Side-chain changes in a minibinder against a DinB family protein

The starting design is a 94-residue minibinder that lays its third helix across its target, a DinB family protein from Bacteroidota.

Starting design: GDDFDEDAKTLVDIYKNFVKVVKKLKKKIDDSGGKGDPKDFFKKFKKIMKKTYDRIKKNNIEYDENELDIEYMKFVSYLKKKYPDNKKIDEFVQ

Target: MKEQYLWVQESRNALFNYCKSISAKDLLNENSSFGIGGSIRNLLVHIANTYEAWIAIRGLNKNLVFTEYDSIKTIEDMIILFDRIDDYVLEFISRYENSSLLLIRIDVKGVEKDIEPSKLIFHVMTHEFHHKGQILSISRHLGYVPVDTDIIRF

This is the structural model for those sequences.
């Protein structure tokens, strides 16, 4: 779990460095068909919200207030947000990689589910990469040329 | 009247309408000044969610279930923030 998350962080750092080259107007442009709100900023916060929902609340039973889209205005704000996300993810990994539990019981829209901790974190990490693809697509439509943000980068 | 757009057919338009209607509900809750009944507000939110799911299904649209799942969780968190002393919120949102 920890090694895979470190690889995800490397990919995310490449994405954040690329996003620093995107104007504030273009980061906030809501004209895409992707997700609620349709902007690069909203999709990045949505990725963070997915970690907040699945890792912090469902995985760790934290009582938190979700990060609002409008509270994040810059890539620097986004980096600070994902420093907090990293803390949740590292706590989750520490708690469950040494646990004898095969499954954790979570609530999804009022329905209880039993899920492996490794599947839960894999769900959120792969969901991040799905939205990373959408973010890169939005940036191309706005006239930017994306850098390589894969796990293995040349 | 009811600002829900029953004729929205694309995911973009369905989501724009969802955001608009939820914002209006949140404004009504904010303007209530802690009065109102959070169970009744949650029932109104569930109707908005159901109408949104029904529109997605009616139009055979592929969508990210995490987006609406997270909006559900966000509204519950919002209610808990607005009614911090109400211990029954977890019971009726189940």
């Amino acid at each position: 779990m920890k090694e895979q998350y470190l690889w995800v962080q490397e990919s995310r750092n490449a994405l954040f460095n690329y996003c620093k080259s995107i104007s504030a107007k273009d980061l906030l442009n809501e004209n895409s068909s992707f997700g609620i709100g349709g902007s690069i900023r909203n999709l990045l916060v949505h990725i963070a919200n997915t970690y907040e929902a699945w890792i912090a609340i469902r995985g760790l039973n934290k009582n938190l207030v979700f990060t609002e889209y409008d509270s994040i205005k810059t890539i620097e704000d986004m980096i600070i947000l994902f420093d907090r996300i990293d803390d949740y993810v590292l706590e989750f990994i520490s708690r469950y990689e040494n646990s004898s539990l095969l499954l954790i019981r979570i609530d999804v829209k009022g329905v209880e589910k039993d899920i492996e901790p490794s599947k839960l974190i894999f769900h959120v990490m792969t969901h991040e990469f799905h939205h990373k693809g959408q973010i890169l697509s939005i940036s191309r439509h706005l006239g930017y040329v994306p850098v390589d943000t894969d796990i293995i980068r040349f | 009247g009811d600002d829900f757009d029953e004729d929205a057919k694309t995911l973009v338009d369905i989501y724009k309408n969802f955001v608009k209607v939820v914002k209006k509900l949140k404004k009504k809750i904010d303007d209530s000044g802690g009065k109102g009944d959070p169970k009744d507000f949650f029932k109104k939110f569930k109707k908005i969610m159901k109408k949104t799911y029904d529109r997605i299904k009616k139009n055979n649209i592929e969508y990210d279930e995490n987006e609406l799942d997270i909006e559900y969780m966000k509204f519950v968190s919002y209610l808990k923030k607005k009614y911090p002393d109400n211990k029954k919120i977890d019971e009726f949102v189940q």

All structures and effects on binding here are computed predictions, not measurements. Target residues are always marked "target"; the rest belong to the binder.

Loop residue D64 hydrogen-bonds to target H46, H127 and H131. In helix 3, N66 meets target W54, D69 pairs with target R58, and M73 rests among target A53, I57, R58 and F66. Helix 1 leans on the loop around target I36, while helix 2 reaches target K109. Each mutant is made from the running best, initially this design, and compared with it.

1. What does I70E in helix 3 do? Result: Predicted binding is about level, so the running best stands. Glutamate keeps isoleucine's packing against target N49 and T50 and adds hydrogen bonds to target H46 and T50. These may just repay the cost of burying a charge.

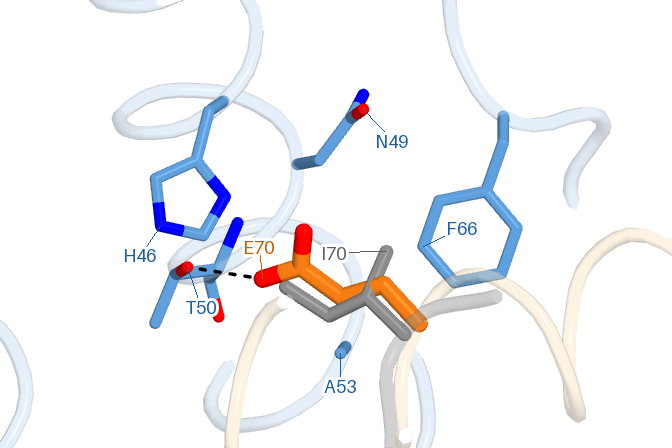
I70E with target H46, N49, T50, A53 and F66; close-ups show the old side chain gray, the new orange and target residues blue. The close-ups each come from a single predicted structure, whose polar contacts are dashed; the text goes by what most predictions agree on, which may be fewer bonds.

2. How do Y53E in helix 2 and Y72W in helix 3 fare together? Result: The mutant is a better predicted binder and becomes the running best. E53 replaces tyrosine's hydrogen bond to target K109 with a salt bridge, and W72 lies against that lysine, whereas Y72 has no lasting contact. A carboxylate suits lysine's charged tip and a broad ring its hydrocarbon stem, so either change may contribute.

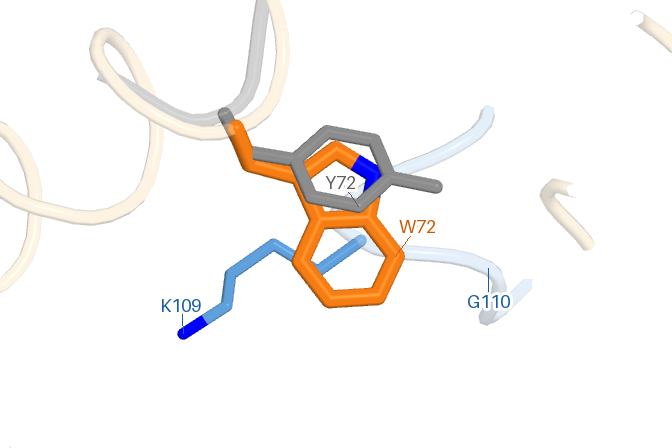
Y72W beside target K109 and G110.

3. What follows from E53W? Result: It brings a large predicted loss. Tryptophan gives up the salt bridge to target K109 and finds no steady partner, while Y15 and D64 lose some packing. This suggests that the charge pair helps seat the binder.

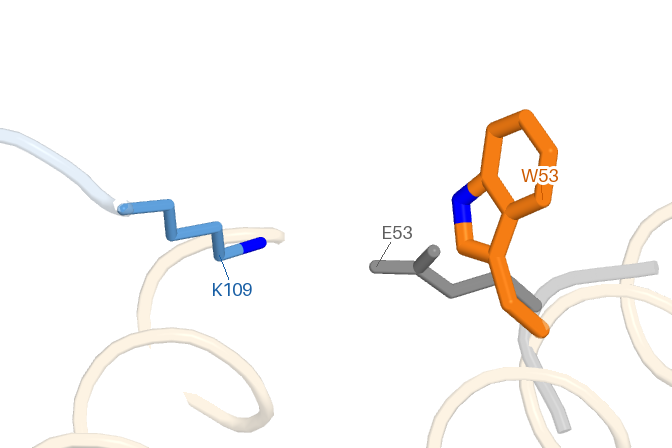
E53W beside target K109.

4. How does N66D in helix 3 compare? Result: It is predicted to boost binding and is carried forward. In the running best, asparagine hydrogen-bonds to target W54 and touches target H127. Aspartate keeps both contacts, bonds to target H123 and packs against target W54. Being similar in size but charged, it probably accepts hydrogen bonds more strongly in the same space.

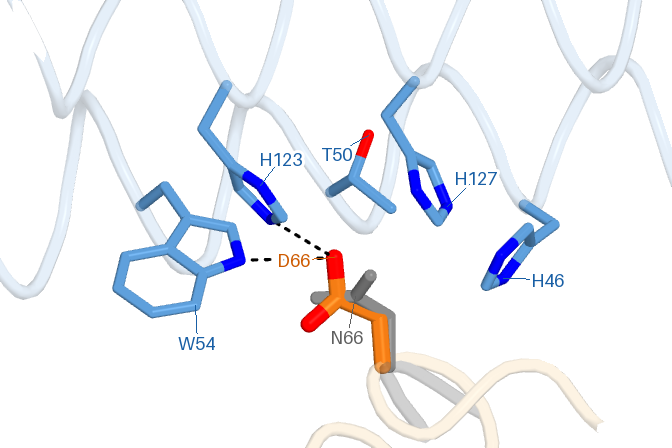
N66D among target H46, T50, W54, H123 and H127.

5. What happens with D64N in the loop and S77N in helix 3? Result: The mutant is expected to be a much weaker binder. N64 loses the hydrogen bonds to target H46, H127 and H131, while N77, like serine, only grazes the target. The histidine cluster seems to need the carboxylate, although the two changes are not separated.

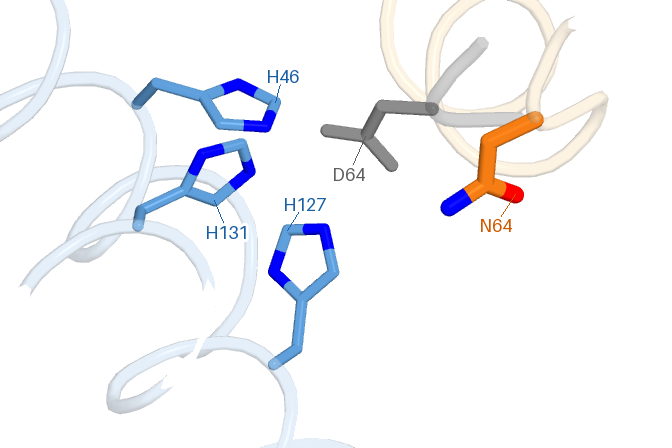
D64N facing target H46, H127 and H131.

6. What is the effect of the loop change D7S with W72Y? Result: This is a poorer predicted binder. Neither residue at position 7 holds a target contact, and Y72 still lies against target K109. Tryptophan's larger ring may cover the lysine better, but an indirect effect of D7S remains possible.

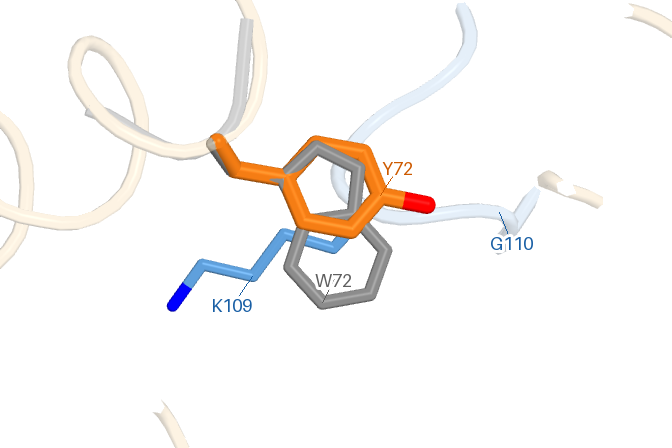
W72Y beside target K109 and G110.

7. What about L68E in helix 3 with Q94N at the C-terminus? Result: The pair scores far below the running best. Leucine only brushes target K109, whereas E68 forms a salt bridge with it. However, E53 loses its own bridge, perhaps through competition, and D64 loses its bond to target H127. N94 gives up a faint contact with target D107.

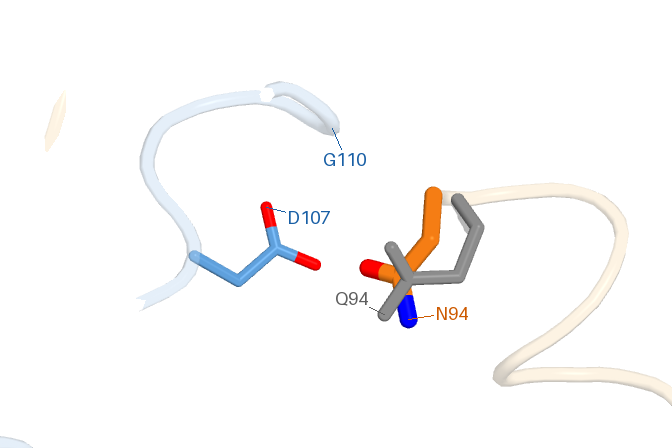
Q94N near target D107 and G110.

8. How do D66Q and W72K affect the design? Result: They are predicted to diminish binding sharply. Q66 keeps the hydrogen bond to target H123 but not to target W54, and K72 leaves target K109, plausibly repelled by its like charge. The binder shifts, and D64 loses its bonds to target H46 and H127.

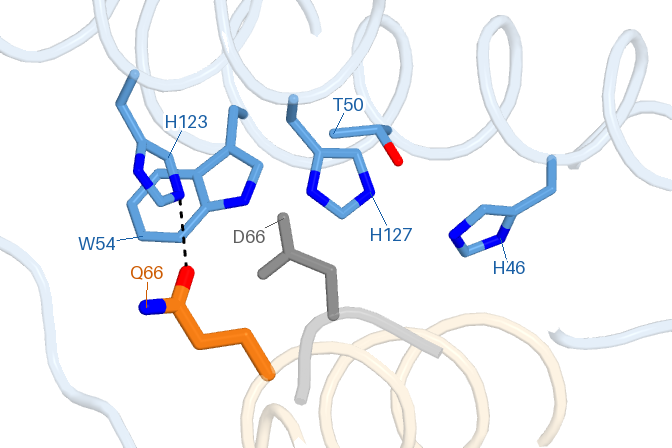
D66Q among target H46, T50, W54, H123 and H127.

9. Where does M49Q in helix 2, paired with S77N, rank? Result: It scores below the running best. Position 49 skims target K109 before and after, and N77 adds only a glancing touch on target F66. These contacts do not explain the drop.

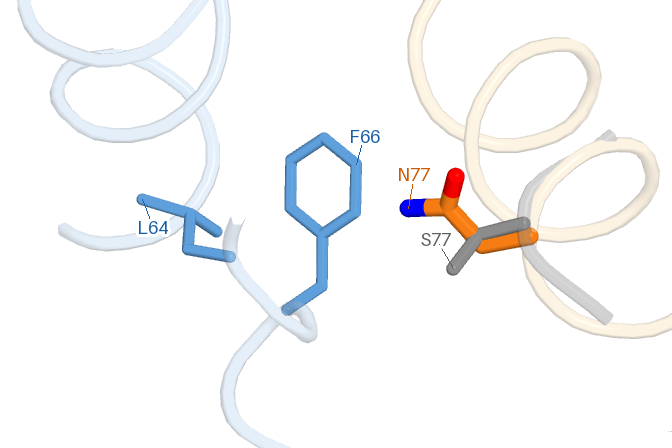
S77N near target L64 and F66.

10. What does M49W do alone? Result: The mutant is expected to be a weaker binder. Tryptophan loses methionine's light contact with target K109, and D69 switches its salt bridge from target R58 to target K109. Methionine may help by positioning its neighbours.

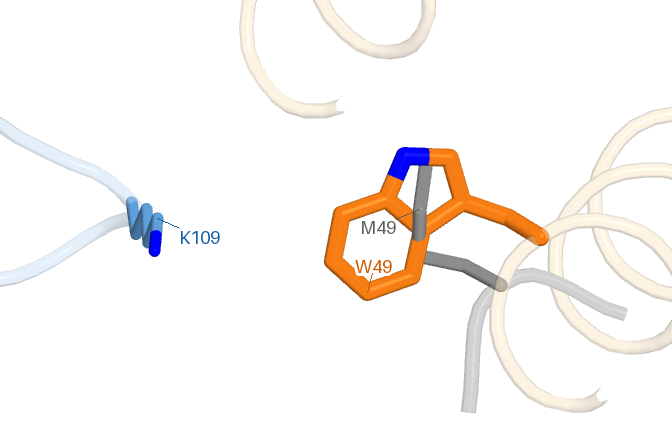
M49W near target K109.

11. How does M49Q fare alongside Q94S? Result: The predicted loss is large. Both positions lose their faint target contacts, E53 parts from target K109, and D64 no longer bonds to target H46 or H131. The effect appears indirect and cannot be assigned to either change.

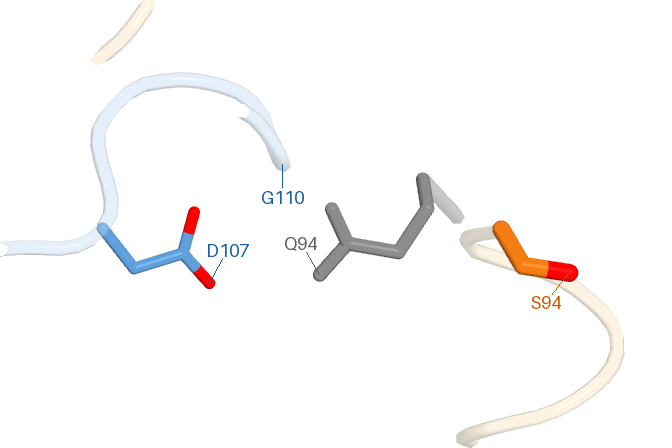
Q94S near target D107 and G110.

12. What comes of N17D in helix 1 with D66E? Result: Together they are predicted to diminish binding. Position 17 has no steady target partner either way. E66 still bonds to target W54 and H123, but D64 loses its histidine hydrogen bonds. The longer acid may push the neighbouring loop out of place.

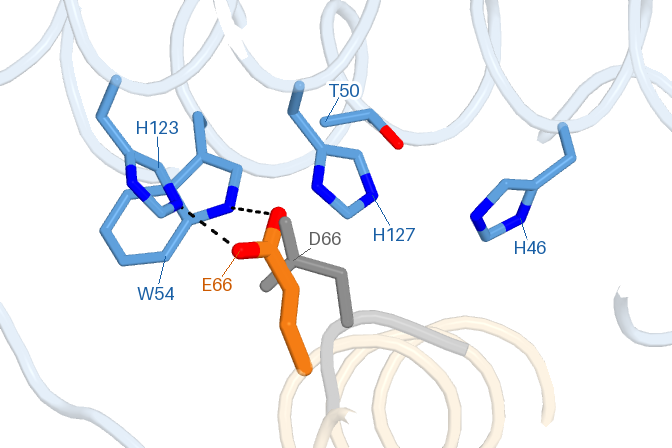
D66E among target H46, T50, W54, H123 and H127.

13. What do Y15Q in helix 1 and Q94M do? Result: They make a poorer predicted binder. Q15 retains contact with target G35 but loses target I36, while M94 gains packing against target D107 and E112. Losing an aromatic ring against isoleucine may outweigh the new contacts at the tail.

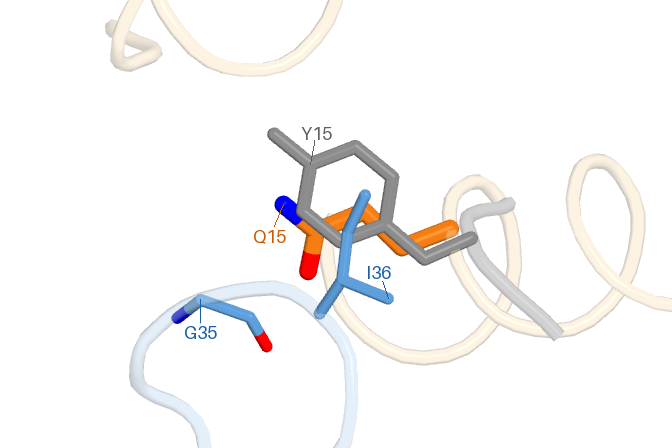
Y15Q beside target G35 and I36.

14. How does V12N in helix 1 with S77Q compare? Result: This is a predicted gain, and both changes join the running best. N12 sits against target S33 as valine does. Where serine only grazes target L64, Q77 hydrogen-bonds to the backbone of target L64 and F66 and packs against the latter. Glutamine's reach is the likelier cause, though no mutant isolates it.

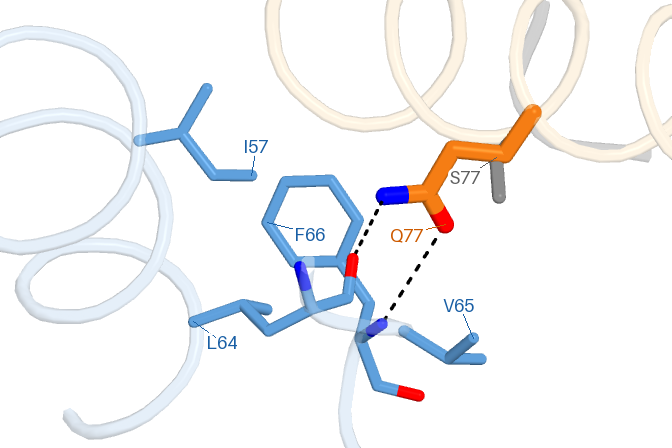
S77Q with target I57, L64, V65 and F66.

15. What happens when D64N accompanies D69E in helix 3? Result: The mutant is a far poorer predicted binder. E69 preserves the salt bridge to target R58 and adds contact with target V108, but N64 disengages from the histidines, and Y15 and E67 slip off target G35. As in mutant 5, the missing carboxylate is the main suspect.

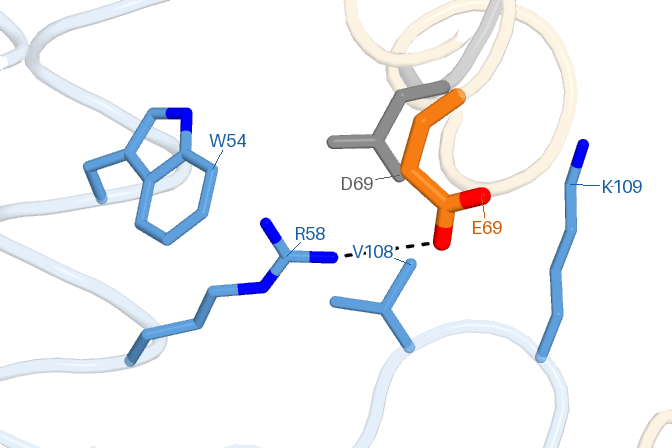
D69E with target W54, R58, V108 and K109.

16. What is the effect of D66H and M73A in helix 3? Result: The pair scores far below the running best. H66 touches target W54 and H123 without aspartate's hydrogen bonds. Alanine keeps contact with target F66 but falls short of target A53, I57 and R58. Both the lost bonds and the lost packing could matter.

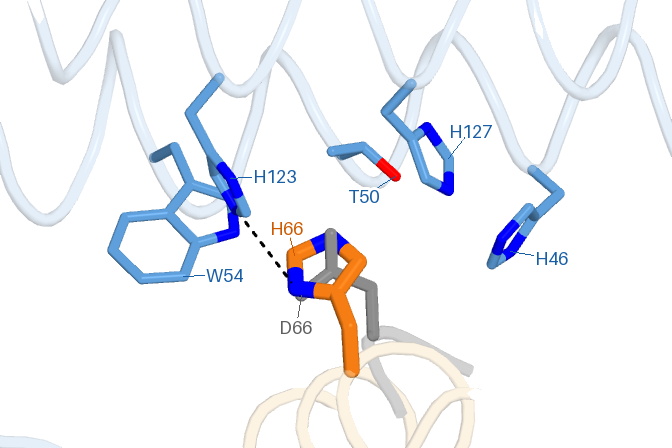
D66H among target H46, T50, W54, H123 and H127.

The overall best is mutant 14, carrying V12N, Y53E, N66D, Y72W and S77Q. It is a far better predicted binder than the starting design, with a confidently modelled interface.

Final design: GDDFDEDAKTLNDIYKNFVKVVKKLKKKIDDSGGKGDPKDFFKKFKKIMKKTEDRIKKNNIEYDEDELDIEWMKFVQYLKKKYPDNKKIDEFVQ

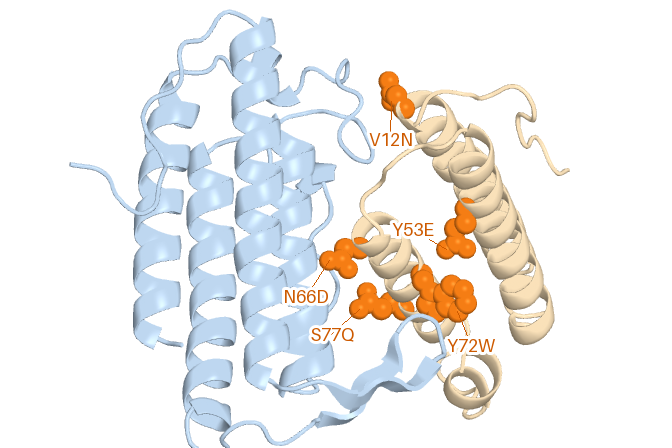
The final complex, with the target pale blue, the binder pale orange and side chains that differ from the start as orange spheres.

The predictions favor short acids at binder positions 64 and 66, facing the target's histidines and target W54. Around target K109 they favor glutamate at 53 with tryptophan at 72, and at 77 a glutamine long enough to reach the target backbone. The best design also retains aromatic Y15 on target I36, acidic D69 on target R58 and the long, nonpolar M73 against target A53, I57 and F66, though none is tested alone.

The predictions argue against a neutral amide at 64, larger side chains at 66, tryptophan at 49 or 53, and a rival acid at 68, although several of these lessons rest on paired changes. Above all, they favor leaving D64 undisturbed: every large predicted loss costs it some contact with the target's histidines, even when new contacts form elsewhere.